Q: What surface does this 63-residue minibinder cover on its target, the plasmid maintenance system killer protein?

Target: MIQSFRHKGLRKFFESGSAAGIQPHHSKRLRMLLAALDTALSIEDMNVPGFRLHPLKGSERGRWSVWINGNCRLTFTFKDGHAYVLDYEDYH

Starting binder: MSRFKRFRRFRRAFRLFIRLYRRLGGRDARELFALLELLFQADDDKDFDDRFDQFLDFVRRFQ

Predicted structure:
């Protein structure tokens, strides 16, 4: 289950559905990724076609990334069936 | 349909998907994934309900 967020706009979107803090055209994709992440029992459950699941390196070691659109990613820590410190990042 | 009810149905759909997708091969796995994608692309509650029923009908063939 999703337990915590780094990104406040993403948290508001997950909790209330308000798109005020995200790019509105990402809403459908983010709903899919958040539903999957809230359901996942292991990180392998996030290995879905088109998600481009991969581990992060360096200072982000221990975190995972899935693809939203363009250069935008959903990142998180995953441990014991729970997701933590969700972030919504634009990688230019 | 409320946003909370739709999100709960998304979670249910994804749970069914991960249980079944790994058991299916070829054409059936591709069709299951296509139905899941269509569900997440729904524009309104009626479109969502129609696609969710199609997804469930497909899943039921293998239960």
């Amino acid at each position: 289950m999703i337990q915590s967020f780094r990104h406040k706009g993403l948290r508001k979107f997950f909790e209330s559905g308000s798109a005020a803090g995200i790019q509105p055209h990402h809403s459908k994709r983010l709903r899919m990724l958040l539903a999957a992440l809230d359901t996942a029992l292991s990180i392998e459950d996030m290995n879905v076609p088109g998600f481009r699941l991969h581990p992060l390196k360096g200072s982000e070691r221990g975190r995972w990334s899935v693809w939203i659109n363009g250069n935008c990613r959903l990142t998180f820590t995953f441990k014991d069936g729970h997701a933590y410190v969700l972030d919504y990042e634009d990688y230019h | 349909m409320s946003r909370f009810k739709r999100f709960r149905r998304f979670r249910r759909a994804f749970r069914l998907f991960i249980r079944l997708y790994r058991r299916l091969g070829g054409r059936d796995a591709r069709e299951l994934f296509a139905l899941l994608e269509l569900l997440f692309q729904a524009d309104d509650d009626k479109d969502f309900d129609d696609r969710f029923d199609q997804f469930l009908d497909f899943v039921r063939r293998f239960q």

A: It covers the target's helical stretch from K28 to T39, reaching F14 on one side and D45, V48 and P49 on the other. Binder helices 1 and 2 lay aromatic side chains on the nonpolar parts, while salt bridges engage target K28, D38 and D45. Every structure and effect on binding here comes from computation rather than experiment.

Q: Binder F7 rests on target F14, L34 and A35, and binder F14 on target A36, T39 and V48. Should I prioritize F7Q/F14L?

A: No, predicted binding falls, and no reliable bound arrangement emerges. Losing two rings probably removes too much nonpolar contact, though neither swap can be singled out.

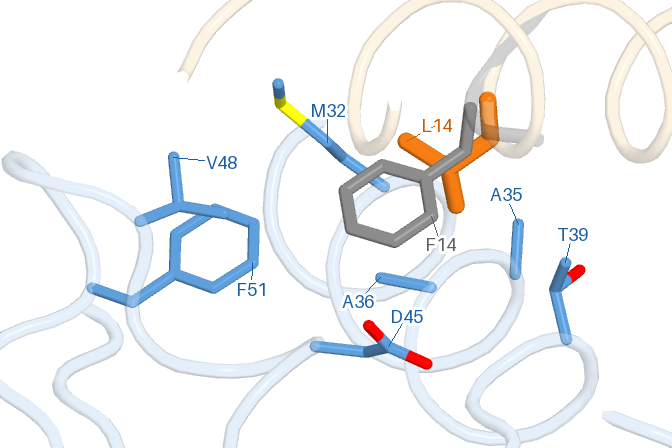
F14L is shown near target A36, T39 and V48, with the old side chain gray, the new one orange and target residues blue. The close-ups each come from a single predicted structure, whose polar contacts are dashed; the text follows the consensus of the predictions, so the two can differ.

Q: Binder R11 touches target A35 and pairs with D38, while binder R22 pairs with target D45 and hydrogen-bonds to E44's backbone. Could R11N/R22D give a tighter hold?

A: No, the modelled hold is looser. N11 hydrogen-bonds to target D38, but D22 finds no lasting partner. The likely cost is losing positive charge beside this acidic patch.

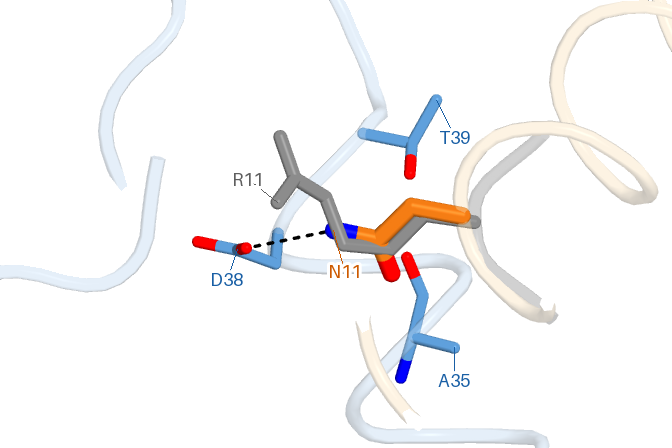
R11N is shown beside target A35, D38 and T39.

Q: Binder R3, early in helix 1, sits near the similarly charged target R31. Does R3H leave the target bound more firmly?

A: Yes, far more firmly in the prediction, making this candidate the current lead. H3 hydrogen-bonds to the backbone of target F13 and F14 and nestles against S16 and G17. Histidine probably both relieves repulsion and fits this helix end.

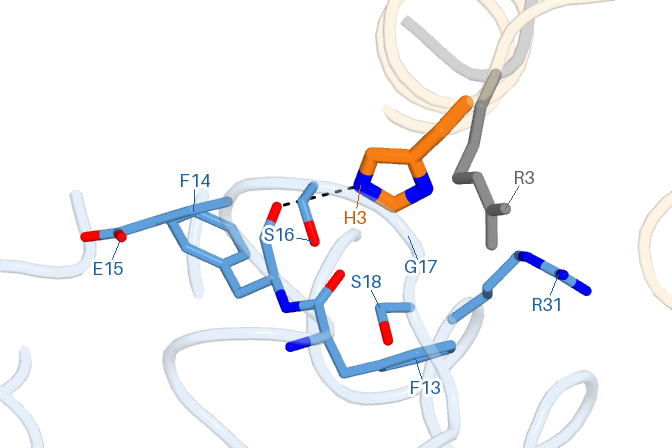
R3H is shown with target F13 through S18 and R31.

Q: Binder H3 holds that backbone, and F40 in helix 2 covers target R31, M32 and A35. Is H3L/F40S better, worse or the same?

A: Far worse for predicted binding. L3 makes no persistent contact, and S40 reaches only target M32. Leucine's side chain cannot hydrogen-bond and serine covers little surface, so both may contribute.

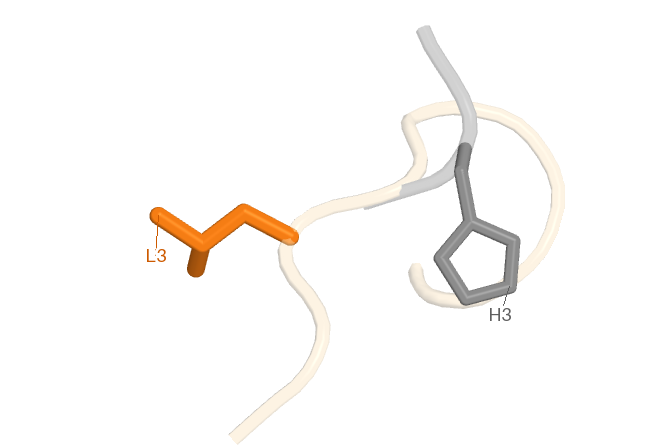
H3L is shown with the old binder overlaid on the new pose and no target residue near enough to draw.

Q: Binder Y21 leans on target P49, and binder R22 still pairs with target D45. How would you categorise Y21L/R22N?

A: Strongly affinity-reducing, as computed. The binder's placement becomes uncertain, perhaps because the ring and charge together secure this end of helix 1.

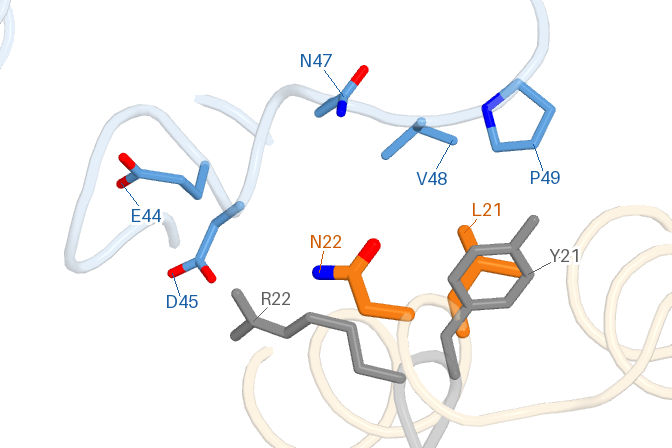
Y21L/R22N is shown near target E44, D45, V48 and P49.

Q: Should I prioritize R22M alone, replacing that partner of target D45?

A: No, expected binding falls sharply. M22 has no stable contact with the target. Methionine is long but uncharged, which suggests that the salt bridge matters here.

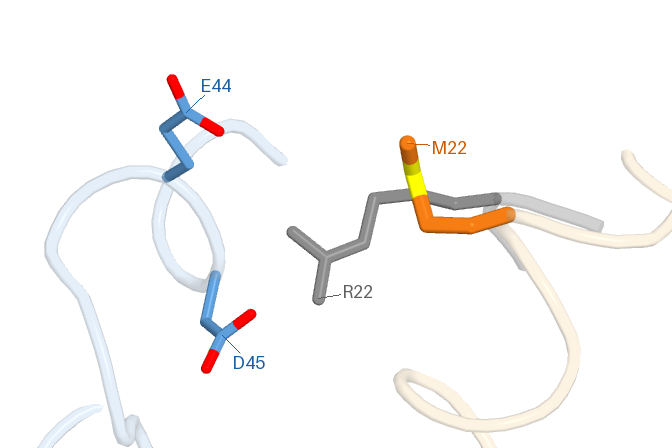
R22M is shown beside target E44 and D45.

Q: Binder F14 meets target A36, T39 and V48; binder F40 meets target R31, M32 and A35; and the binder's loop residue D43 pairs with target K28. Could F14Y/F40I/D43E tighten the hold?

A: No, the predicted hold is much looser. Y14 adds target M32, F51 and a hydrogen bond to D45's backbone, and E43 keeps the salt bridge. I40, however, touches target K28 and M32 while leaving R31 and A35. That loss may outweigh the gains, but no swap is isolated.

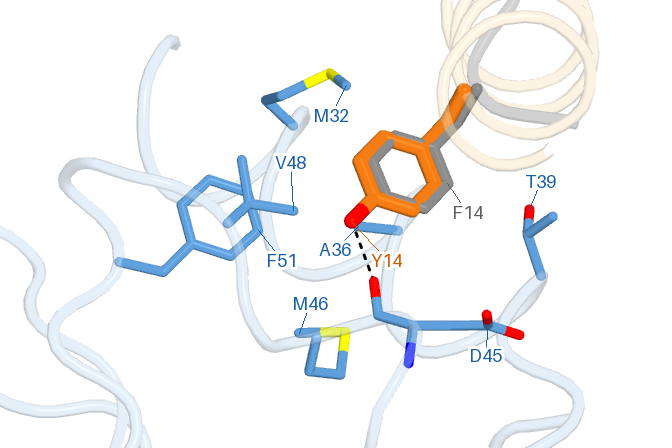
F14Y is shown among target M32, A36, T39, D45, V48 and F51.

Q: Binder F7 lies against target F14, L34, A35 and D38, binder F10 against target R31, and binder F14 against target A36, T39 and V48. Does F7W/F10Y/F14W bind more firmly?

A: Yes, firmer binding is predicted, and this becomes the current lead. W7 keeps the nonpolar contacts and hydrogen-bonds to target D38, Y10 stays on target R31, and W14 extends to target M32 and F51. Larger rings plausibly fill the surface better, though the result belongs to the three swaps together.

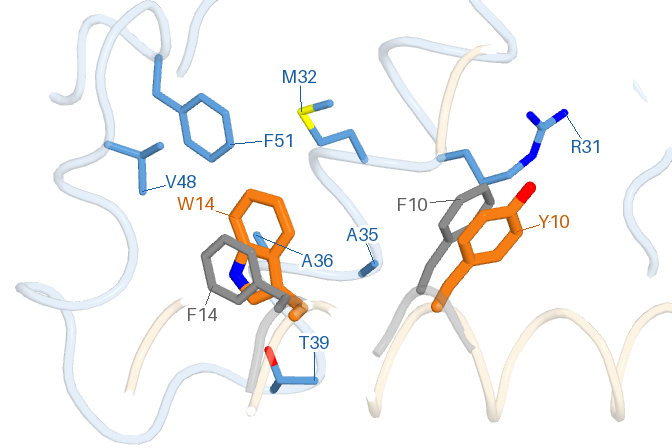
F14W and F10Y are shown with target R31, M32, A36, T39, V48 and F51.

Q: With W7 so placed and binder E37 touching target M32, is W7L/E37Y better, worse or the same?

A: Much worse, by prediction. Y37 still meets target M32, but L7 only grazes target F14 and loses L34, A35 and D38. Leucine seems too small to span that patch.

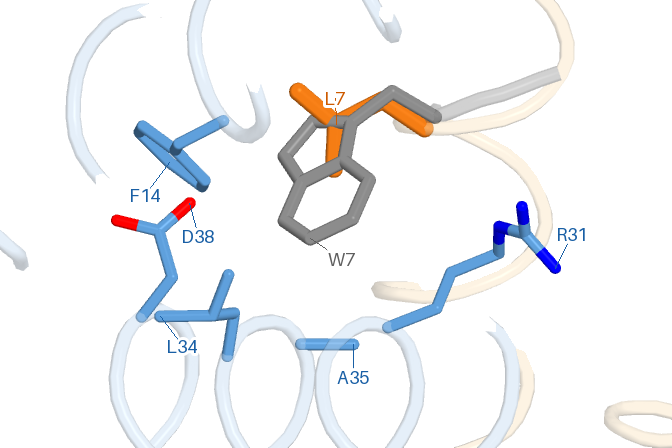
W7L is shown near target F14, L34, A35 and D38.

Q: Binder R11 pairs with target D38 and, like binder R15, touches target T39. Binder Q41 meets target K28 through packing and a backbone hydrogen bond. Which category fits R11A/R15Q/Q41Y?

A: Affinity-reducing in the model. Q15 and Y41 preserve their positions' contacts, but A11 loses the salt bridge and binder W14 leaves target T39. Removing two positive charges near an acidic patch may contribute, but the cause is unresolved.

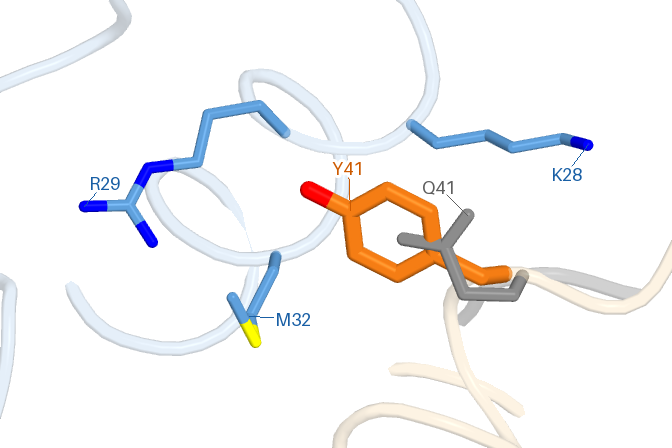
Q41Y is shown beside target K28, R29 and M32.

Q: Binder R12 in helix 1 and D49 in helix 3 have no regular contact with the target. Should I prioritize R12E/D49L?

A: Yes, computed binding rises, and this candidate becomes the current lead. Neither new residue engages the target, so direct contacts don't explain it. The effect may be indirect: binder W14 gains a hydrogen bond to target M32's backbone and binder F33 gains target M32 and P49, while some other contacts disappear.

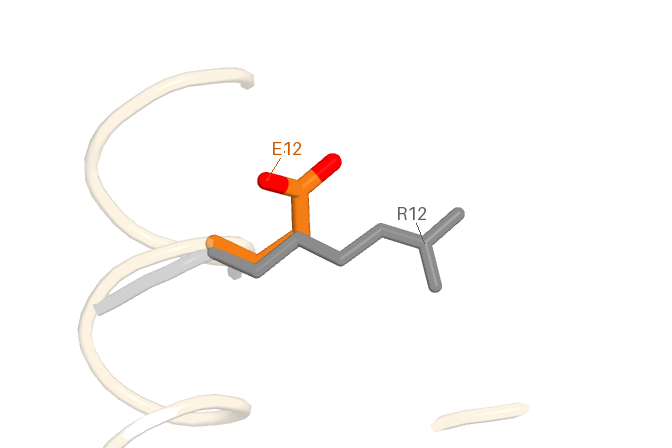
R12E is shown with no target residue close enough to draw.

Q: Binder W7 covers target F14, L34 and A35; binder W14 sits among target M32, A35, A36, T39, V48 and F51; and binder F33 meets target M32, V48 and P49. Could W7F/W14F/F33Y hold tighter?

A: No, a looser hold is expected. F7 keeps the same partners, but binder F14 loses target A35 and M32, hydrogen bond included, and Y33 retains only target V48. Thinner coverage around target M32 is a likely reason.

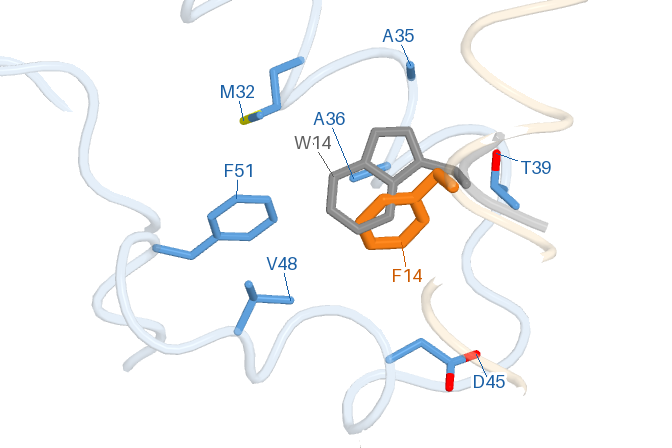
W14F is shown among target M32, A35, A36, T39, V48 and F51.

Q: Binder R11 still forms its salt bridge with target D38. Does R11T leave the target more firmly bound?

A: No, about as firmly in the prediction, so the current lead stays. T11 merely brushes target A35, D38 and T39. This salt bridge appears dispensable, hinting that earlier losses involving R11 owe something to the accompanying swaps.

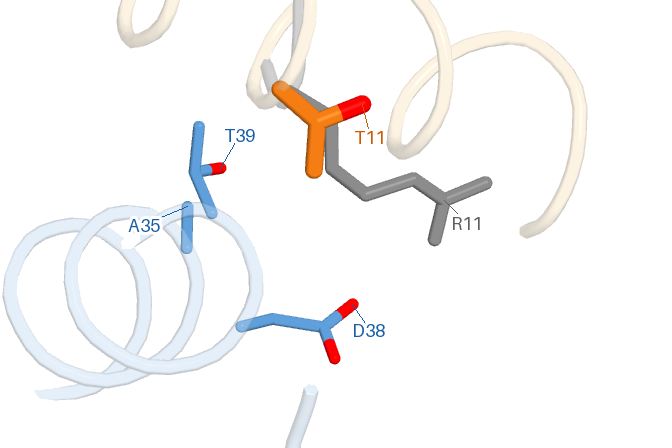
R11T is shown beside target A35, D38 and T39.

Q: Binder R11 has that bridge, W14 fills its nonpolar site, and loop residue A42 skims target K28. Is R11M/W14R/A42Q better, worse or the same?

A: Far worse for modelled binding, with no dependable placement on the target. Since position 11 tolerates threonine, the main suspect is arginine's charge in the hydrophobic site of W14.

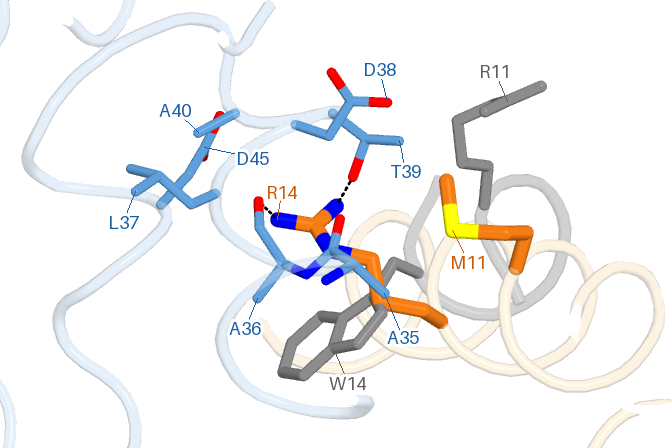
W14R and R11M are shown near target A35 through A40 and D45.

Q: Binder H3 bonds to target F14's backbone and touches S16, while binder F40 covers target R31, M32 and A35. How would you categorise H3Q/F40Y?

A: Predicted to be strongly affinity-reducing. Q3 touches target S16 and G17 without the hydrogen bond, Y40 keeps the same partners, and binder W14 loses its bond to target M32. Glutamine may lack histidine's fit, though the added hydroxyl could also cost something.

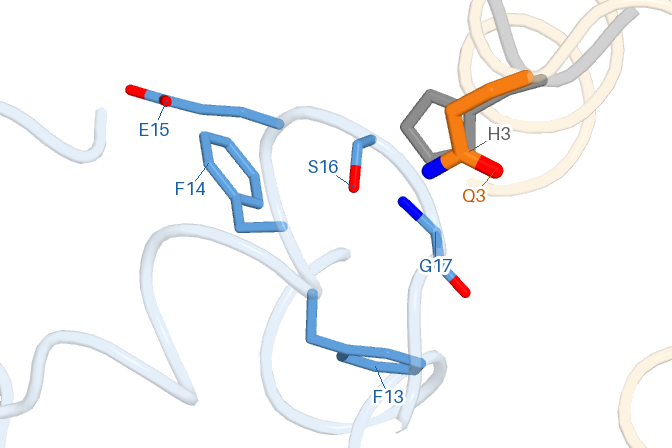
H3Q is shown beside target F13 through G17.

Q: Should I prioritize H3I/I18V, which changes that histidine and binder I18, a neighbour of target T39 and D45?

A: No, expected binding falls. I3 only grazes target R31, and V18 keeps target D45 but loses T39. The missing backbone bond and shorter reach probably both count.

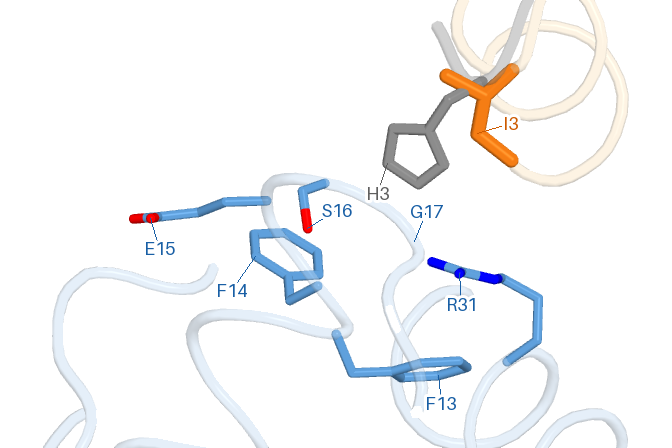
H3I is shown with target F13 through G17 and R31.

Q: Binder I18 touches target T39 and D45, binder L36 rests on target M32, and binder D43 pairs with target K28. Could I18M/L36I/D43W tighten the hold?

A: No, the computed hold loosens. M18 shifts to target V48, I36 scarcely reaches target M32, and W43 has no settled partner. Altered shapes and the lost charge pair are plausible causes.

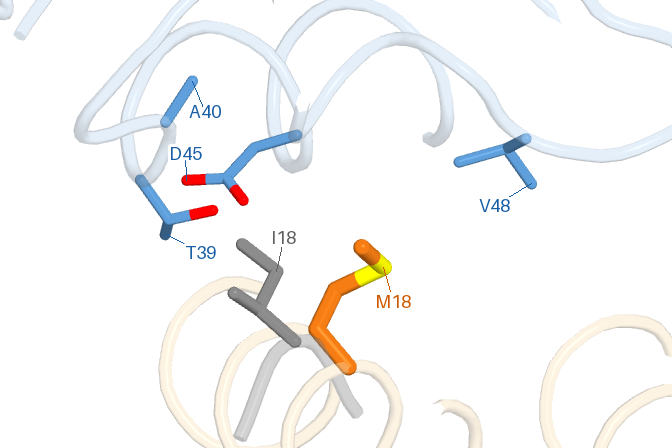
I18M is shown near target T39, A40, D45 and V48.

Q: Binder Y21, L36 and Q41 meet target P49, M32 and K28 respectively, the last through a backbone hydrogen bond. Does Y21N/L36K/Q41D bind more firmly?

A: No, less firmly in the model. N21 leaves target P49, K36 still touches target M32, and D41 meets target K28 without the hydrogen bond. A new salt bridge from binder E37 to target K28 apparently cannot offset the losses.

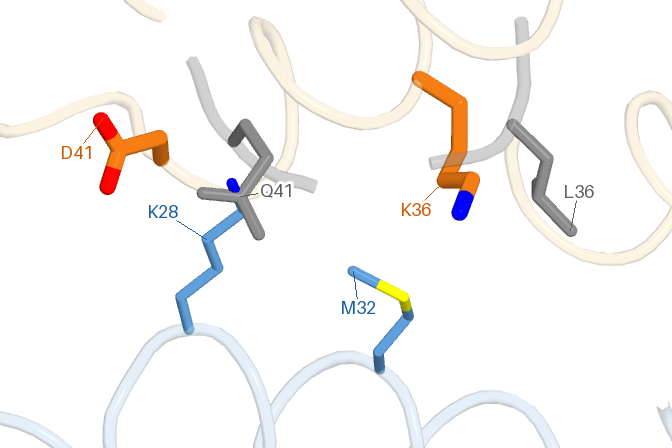
Q41D and L36K are shown beside target K28 and M32.

Q: Which design comes out best overall?

A: The one carrying R3H/F7W/F10Y/R12E/F14W/D49L. It is predicted to bind far better than the start, with a confidently modelled interface.

Its sequence is: MSHFKRWRRYREAWRLFIRLYRRLGGRDARELFALLELLFQADDDKDFLDRFDQFLDFVRRFQ

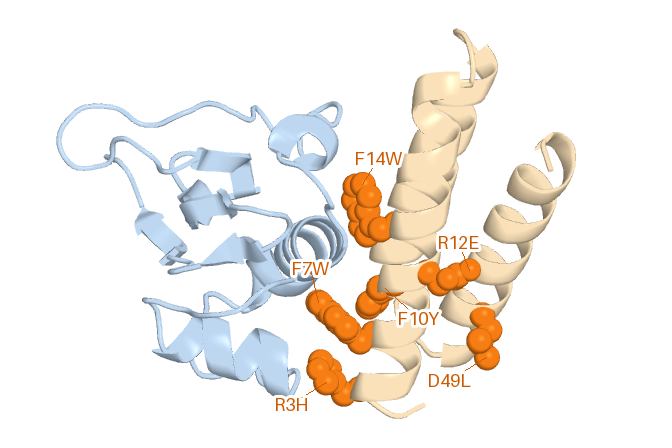
The final complex is shown with the target pale blue, the binder pale orange and side chains that differ from the start as orange spheres.

Q: What does this target want from a binder?

A: The predictions favor large aromatics on its nonpolar surface: binder W7 over target F14, L34 and A35, binder W14 between target M32, A36, V48 and F51, and binder F40 over target R31, M32 and A35. Binder Y10, I18, Y21, F33 and L36 complete the packing, though the evidence for all these positions comes from combined swaps.

Single swaps support histidine at binder position 3, against the target backbone, and arginine at 22, near target D45, although that salt bridge is not a steady contact in the final model. Acidic binder D43 complements target K28, while binder R11 appears replaceable.

The predictions disfavor arginine at position 3 beside target R31, charge in the site of binder W14, and trading the interface rings for smaller, nonaromatic side chains.